Nanobody design against a DUF4160 domain-containing protein

Target, a DUF4160 domain-containing protein from Caulobacteraceae (possibly a single domain of it): MPTIAFFYGIAIRMYFNDHAPAHVHAYHGGLEARFDIATGKMIDGRLGRKQRKIVENWILMYGRELNAAWTAVRNDETPERIPGPDTDHDI

Starting nanobody (VHH): QLQLVESGGGLVQPGGSLRLSCAASGFTFSRHPMAWVRQPHGKGLEYIATIIPSADRTWYSDSVKGRFTISRDNAKNTLYLQMNSLKPEDTAMYYCARLRLIYTGPEIAYKGQGTQVTVSS

Predicted structure:
């Protein structure tokens, strides 16, 4: 269950061998929701309104990197960490 | 040492074209959403075009949609704005900006010094 991003107190995780469609789990404040990588939309679960909005927009921004991470976890490989909206992972 | 250096501005007649360039350095350009913003003399900043890191999605303000094209070359760390069918109301200082996403939407994290575009007969 690698954490692939962390921003604004939100942890973004993928699970090895998880079921299609490609998605991430977002955790904040004891809440959990799943988000579709292709659309950025919440599939199920709950988050606060602000957290949901930033996760949706972040997914659309980094969709290519998220798809690469999904492919890695499907192959039992460690996915690369993805930058948060306010960070540069090269720093 | 983060730098955004705009070039390609100048004086052009109505109906003309210009291509702006922005050379980026001091950060991993390919990882950041970018924008062109403009400021007409004596007025506030206007977001005119944005582009995500992969270049797969863009946004344009209604004032420039159909006339301007934002693009990026991640291998050259360069952002571009192709401006066609220029109008006098496009006269402004044009800035390259690195964006960040906050709760209310994208905001400018860094802005260059700008390049002047003047559209006049």
């Amino acid at each position: 269950m690698p954490t692939i991003a962390f921003f604004y107190g939100i942890a973004i995780r993928m699970y090895f061998n998880d079921h299609a469609p490609a998605h991430v789990h977002a955790y904040h404040g004891g809440l959990e929701a799943r988000f579709d990588i292709a659309t950025g939309k919440m599939i199920d679960g709950r988050l606060g309104r602000k957290q949901r909005k930033i996760v949706e927009n972040w997914i659309l921004m980094y969709g290519r990197e998220l798809n690469a991470a999904w492919t890695a976890v499907r192959n039992d490989e460690t996915p690369e960490r993805i930058p948060g909206p306010d960070t540069d992972h090269d720093i | 040492q983060l730098q955004l250096v705009e070039s390609g501005g100048g004086l052009v007649q109505p109906g003309g074209s210009l291509r702006l360039s922005c050379a980026a350095s001091g950060f991993t350009f390919s990882r950041h959403p970018m924008a062109w913003v403009r400021q007409p003399h004596g007025k506030g900043l206007e977001y005119i075009a944005t582009i995500i890191p992969s270049a797969d999605r863009t946004w344009y303000s209604d004032s420039v949609k159909g006339r301007f094209t934002i693009s990026r070359d991640n291998a050259k760390n360069t952002l571009y704005l192709q401006m066609n069918s220029l109008k006098p109301e496009d006269t402004a200082m044009y800035y390259c900006a690195r964006l960040r996403l906050i709760y209310t939407g994208p905001e400018i994290a860094y802005k260059g010094q700008g390049t002047q575009v003047t559209v006049s007969s």

The target site considered here had a helical part and a loop part. The helices offered basic Lys50, Lys53 and Arg64, polar Asn57, acidic Glu65, small Gly63, and largely hydrophobic Ile54, Trp58, Leu60, Met61 and Tyr62. The loop supplied Pro83, Pro85, Asp86, Thr87 and Asp88. Numbering runs sequentially along each chain, without an antibody scheme.

All structures and binding outcomes came from computed models of the complex, and none was measured. Each step made replacements in or beside the nanobody's binding loops (CDR1, CDR2 and CDR3) and was compared with the incumbent, the best design up to that point.

1. P33N, in CDR1, was computed to be unfavorable. Asparagine is more flexible and polar than proline, but neither the starting design nor the variant could be placed reliably on the target, so no contact explained the result. The starting design remained the incumbent.

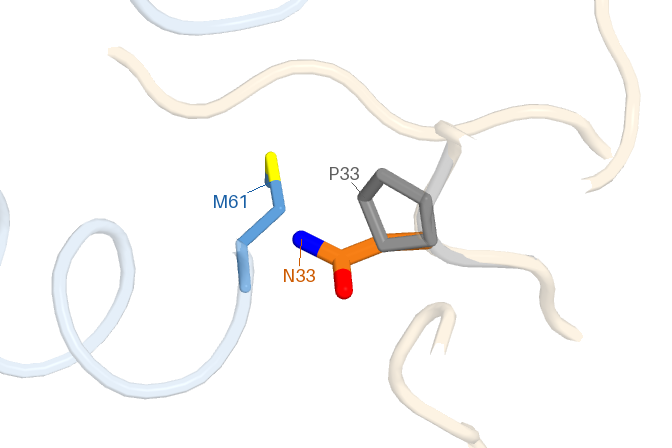
P33N near target Met61, with the old binder laid onto the new pose, the old side chain gray, the new one orange and target residues blue. The close-ups each come from a single predicted structure, whose polar contacts are dashed; some don't hold up in repeat predictions, and the text doesn't count them.

2. Combining P33R in CDR1, D56E in CDR2 and L101I in CDR3 was predicted to be damaging. The replacements added a positive charge, lengthened an acid and moved a hydrophobic branch closer to the backbone. The binding orientation stayed uncertain, and none was kept.

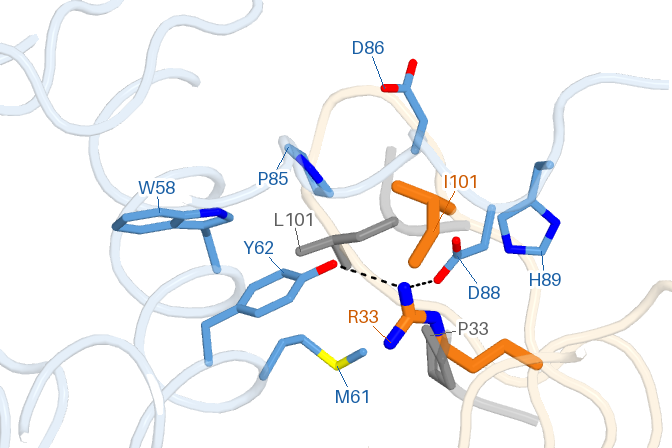
L101I and P33R, with target residues including Trp58, Met61, Tyr62 and Pro85.

3. T28N and P33F in CDR1, with I52Y in CDR2, were computed to be unfavorable. Aromatic rings can bury much surface when they find a matching patch, but adding them here produced no dependable model of the complex. The incumbent stood.

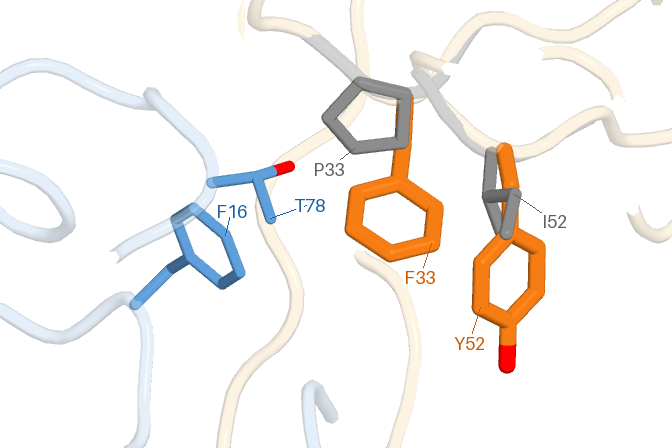
P33F and I52Y with target Phe16 and Thr78, the old binder laid onto the new pose.

4. The single CDR3 replacement L101H was predicted to be damaging and was dropped. It exchanged an aliphatic side chain for a polar ring. A preference for hydrophobic character here was a possible inference, though there was no trustworthy pose to check it against.

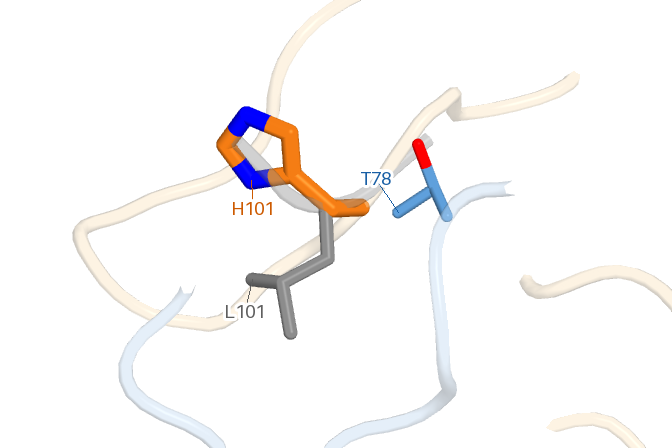
L101H with target Thr78, the old binder superimposed on the new pose.

5. For R31H and H32N in CDR1 with D56N in CDR2, the computed effect was unfavorable. A basic and an acidic side chain gave way to largely neutral ones, and a ring became an amide. Docking remained unresolved, leaving the cause unknown and the incumbent unchanged.

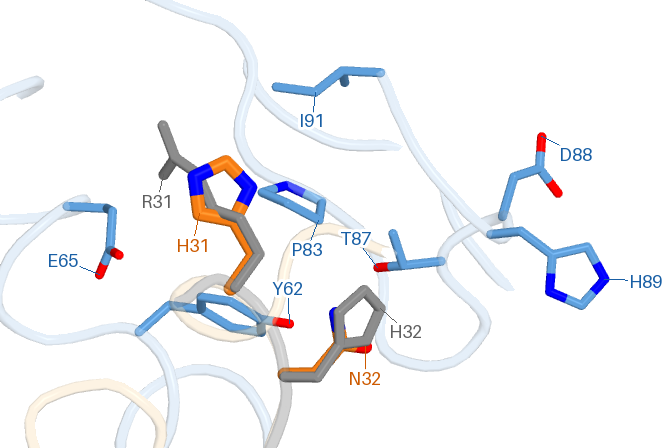
R31H and H32N among target residues including Tyr62, Pro83, Thr87 and Asp88.

6. S54Q and R57E, both in CDR2, were predicted to be damaging. They enlarged a small polar residue and reversed a charge. With the binder's placement still in doubt, neither could be tied to a contact, and both were discarded.

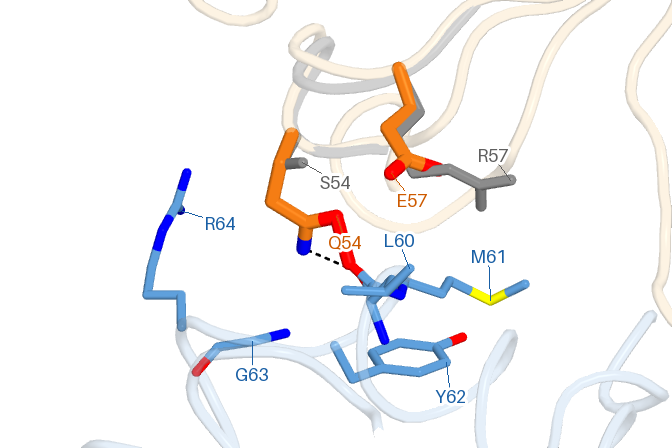
S54Q and R57E beside target Leu60 through Arg64, the old binder laid onto the new pose.

7. I52S in CDR2 and I102T in CDR3 were computed to be strongly favorable, and the variant became the incumbent. The nanobody now had a well-defined pose, in which its Ser52 rested against target Met61 and its Thr102 made a backbone hydrogen bond to target Asn57. Both replacements traded isoleucine for a smaller, hydroxyl-bearing residue, which may have let the loops settle against the helical surface. Their separate contributions were unknown.

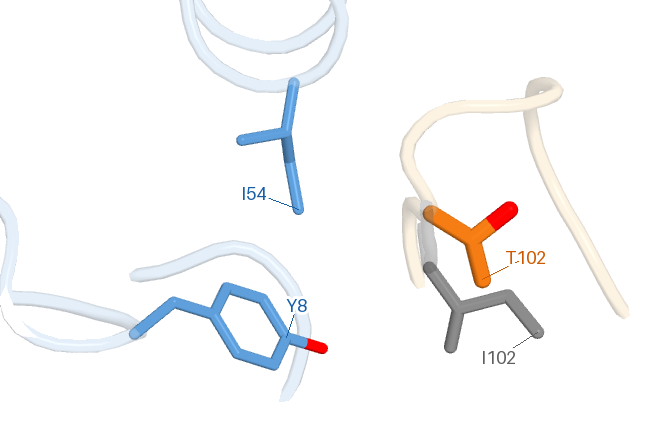
I102T with target Tyr8 and Ile54.

8. S30N and R31I in CDR1, plus Y103S in CDR3, were predicted to be tolerated, with too little change to displace the incumbent. Binder position 30 made no lasting contact either way. Binder Ile31 kept arginine's backbone hydrogen bond to target Tyr62 and its packing against Pro83, but lost the salt bridge to Asp90. Binder Ser103 still touched target Lys50 and reached Ile54, while losing the backbone bond to Asn57. The salt bridge therefore seemed dispensable.

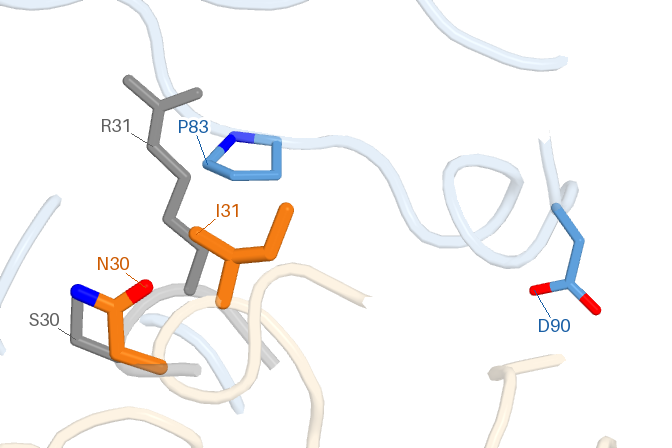
R31I and S30N with target Pro83 and Asp90.

9. Spread across the three loops, H32N, D56N and Y103F were computed to be unfavorable and were not retained. Binder Asn32 hydrogen-bonded to target Thr87, which histidine had only grazed, and binder Asn56 stayed against target Arg64. Binder Phe103 met target Tyr8 and Ile54 as well as Lys50. However, binder positions 102 and 103 both lost their backbone bonds to target Asn57, which binder Leu101 now touched. Those losses may have outweighed the added packing.

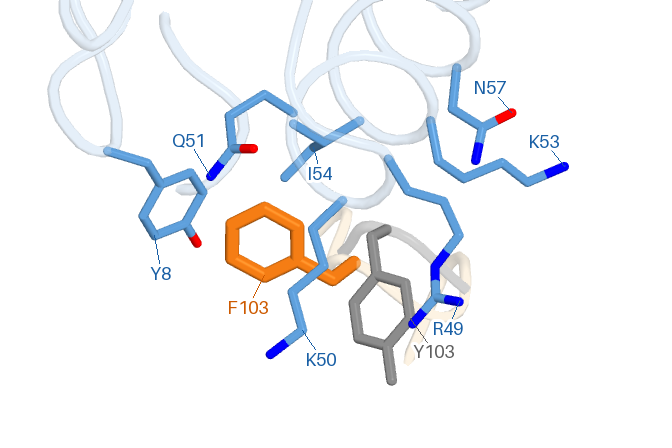
Y103F with target residues including Tyr8, Lys50, Ile54 and Asn57.

10. S52Y in CDR2, with R98W and Y103Q in CDR3, was predicted to be severely damaging. In the incumbent, which stayed, Ser52 touched target Met61, Arg98 formed a salt bridge with target Asp88, and Tyr103 engaged target Lys50 and Asn57. The variant had no reliable pose. Crowding at position 52 and loss of charge at 98 were plausible causes, but could not be separated from the change at 103.

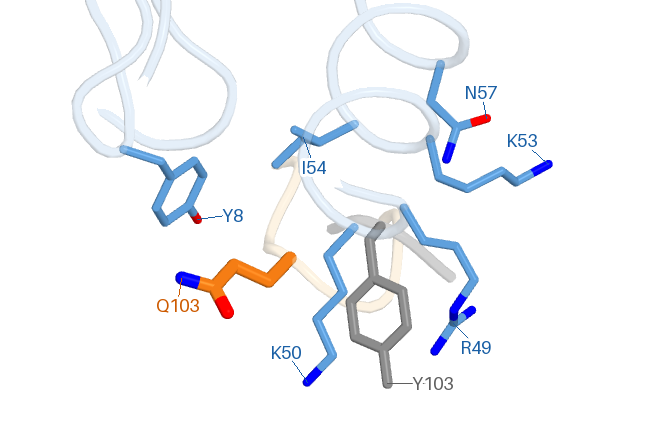
Y103Q near target Lys50, Ile54 and Asn57, the variant laid onto the earlier design's pose.

11. The pair R57N in CDR2 and Y103R in CDR3 was computed to be highly unfavorable and was rejected. Binder Arg57 had lain against target Leu60 and hydrogen-bonded to the backbone of target Ala38, while binder Tyr103 had contacted target Lys50 and Asn57. Afterward the complex could not be modelled with confidence. Asparagine may have lacked the reach, or the new arginine may have been repelled by the target's lysines.

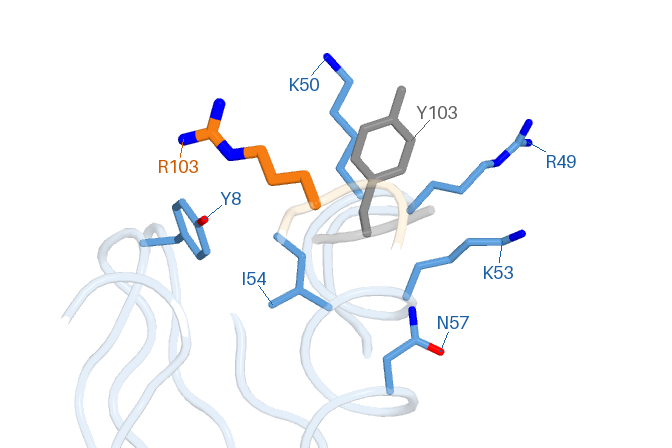
Y103R with target residues including Arg49, Lys50, Lys53 and Asn57.

12. R31H in CDR1 and R100K in CDR3 were predicted to be advantageous, and both entered the incumbent. Binder His31 preserved the backbone bond to target Tyr62 and the contact with Pro83, giving up the salt bridge to Asp90. Binder Lys100 merely brushed target Pro85, as arginine had. The contacts did not explain the gain.

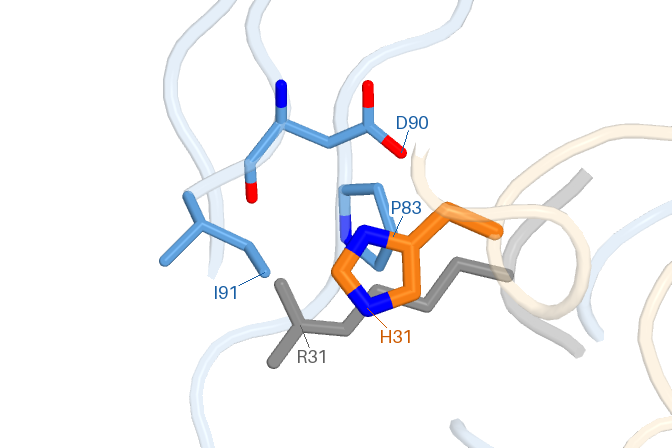
R31H with target Pro83, Asp90 and Ile91.

13. Within CDR2, P53A and D56W were predicted to be very damaging, so the incumbent held. Binder Pro53 had nestled against target Met61 and Tyr62, and binder Asp56 against target Arg64, whereas the variant had no settled orientation. Proline offers both a nonpolar surface and a restrained backbone, and losing it may have loosened the loop. The bulk of tryptophan was another possible cause.

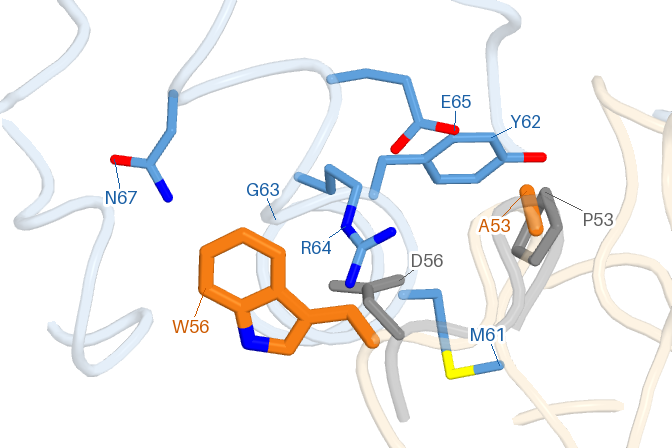
P53A and D56W with target residues including Met61, Tyr62, Arg64 and Glu65.

14. S52T and R57G in CDR2, with R98Y at the base of CDR3, were computed to be strongly unfavorable, and none was kept. Binder Thr52 met target Met61 more fully than serine had, but binder Gly57 lost arginine's packing on target Leu60 and its hydrogen bond to that residue's backbone. Binder Tyr98 only skimmed target Asp88, ending the salt bridge. The bond between the backbones of binder Leu101 and target Pro85 also disappeared. Together, these losses probably accounted for the decline.

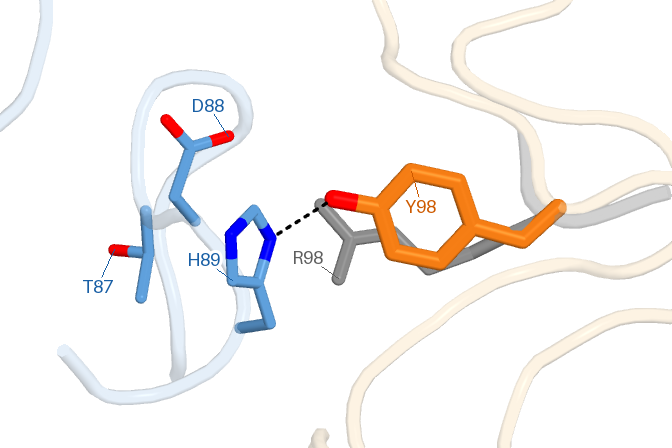
R98Y with target Thr87, Asp88 and His89.

15. On its own, S54A in CDR2 was computed to be favorable and was carried forward. Alanine retained serine's backbone hydrogen bond and packing with target Arg64, although the hydrogen bond to target Glu65 went with the hydroxyl. A polar group must shed water to bind, so that bond may not have repaid its cost.

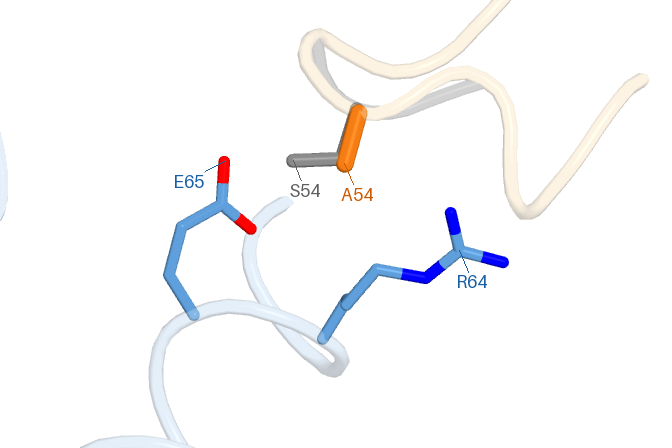
S54A with target Arg64 and Glu65.

16. H31R and H32Y in CDR1, with E107I in CDR3, were predicted to be damaging, leaving the incumbent in place. Binder position 31 kept its contacts with target Tyr62 and Pro83, position 32 still leaned on target Thr87, and position 107 had no persistent partner. Elsewhere, binder Arg57 gained packing on target Leu60, and binder Asp56 no longer sat near the like charge of target Glu65. These changes looked harmless or helpful, so the contacts left the result unexplained.

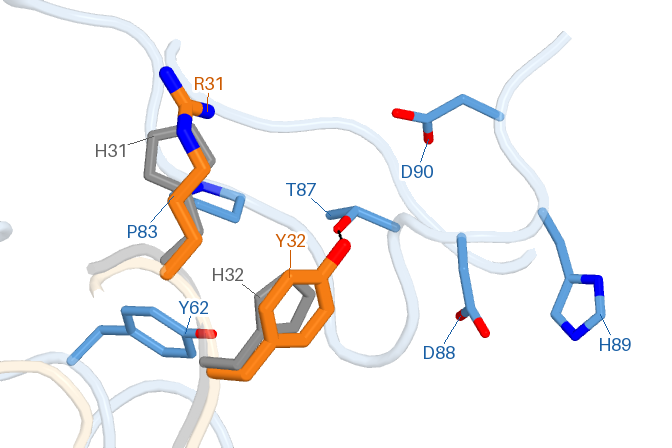
H31R and H32Y with target residues including Tyr62, Pro83 and Thr87.

17. G26K and H31F in CDR1, with L101V in CDR3, were computed to be roughly neutral and were not adopted. Binder Lys26 scarcely reached target Asp88, while binder Phe31 kept histidine's contacts and added target His89. Binder Val101 retained leucine's packing on target Trp58, Met61 and Pro85 and added Asn57, but lost the backbone bond to Pro85. A hydrogen bond from binder Tyr110 to target Asp88 also went. Gains and losses may have cancelled.

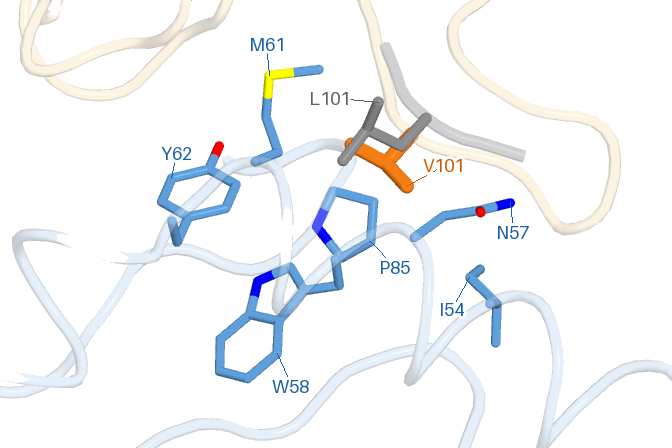
L101V with target residues including Ile54, Asn57, Trp58, Met61 and Pro85.

18. H32N in CDR1, with R98K and L101V in CDR3, was predicted to be advantageous and gave a new incumbent. Binder Asn32 added a hydrogen bond to the existing packing on target Thr87, and binder Lys98 preserved the salt bridge to target Asp88. Binder Val101 exchanged target Trp58 for Asn57, stayed on Met61 and Pro85, and this time kept the backbone bond to Pro85. Binder Ser52, Arg57 and Tyr103 gained packing on target Met61, Leu60 and Ile54, respectively. The smaller side chains may have allowed a closer fit, but no single replacement could take the credit, and H32N and L101V had each appeared in combinations that brought no gain.

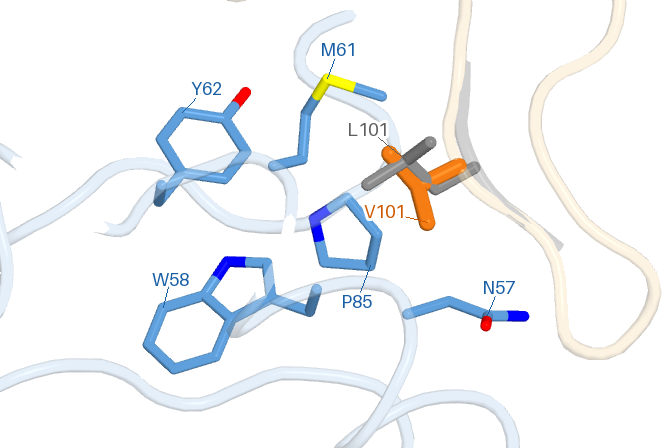
L101V with target Asn57, Trp58, Met61, Tyr62 and Pro85.

The design from step 18 was the best overall, carrying R31H, H32N, I52S, S54A, R98K, R100K, L101V and I102T. It was computed to be far more favorable than the start, with a confidently modelled interface.

Final nanobody: QLQLVESGGGLVQPGGSLRLSCAASGFTFSHNPMAWVRQPHGKGLEYIATISPAADRTWYSDSVKGRFTISRDNAKNTLYLQMNSLKPEDTAMYYCAKLKVTYTGPEIAYKGQGTQVTVSS

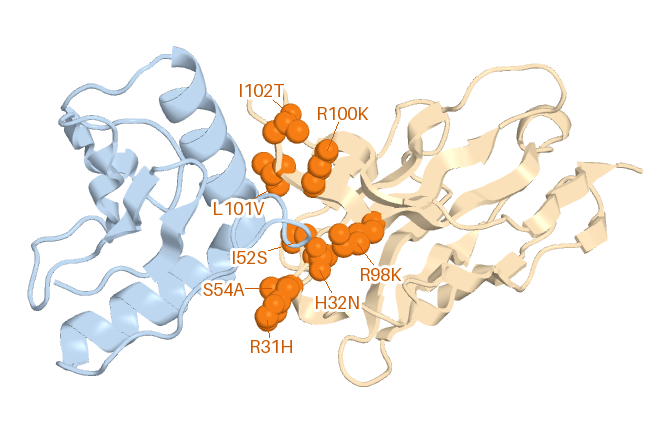
The whole final complex, with the target pale blue, the binder pale orange and side chains that differ from the start as orange spheres.

The predictions favored compact side chains around target Met61, supplied by binder Pro33, Ser52, Pro53, Val101 and Pro106. Backbone hydrogen bonds surrounded this center, linking binder His31 to target Tyr62, binder Ala54 to target Arg64, binder Val101 to target Pro85, and binder Thr102 and Tyr103 to target Asn57. Small hydroxyl-bearing residues at binder positions 52 and 102 were favored as a pair, alanine was preferred to serine at 54, and leucine or valine suited 101. Position 31 accepted varied side chains, perhaps because its hydrogen bond used the backbone.

Toward the target's loop, the favored binder had an amide at 32 for target Thr87 and a positive charge at 98 for target Asp88. Along the helices, it kept Arg57 against target Leu60, Asp56 against target Arg64, and Tyr103 across target Lys50, Lys53 and Ile54. The predictions disfavored combinations that put large aromatics at binder positions 52, 56 or 98, removed Pro53 or Arg57, or placed arginine at 103, although each of these warnings rested on replacements made together.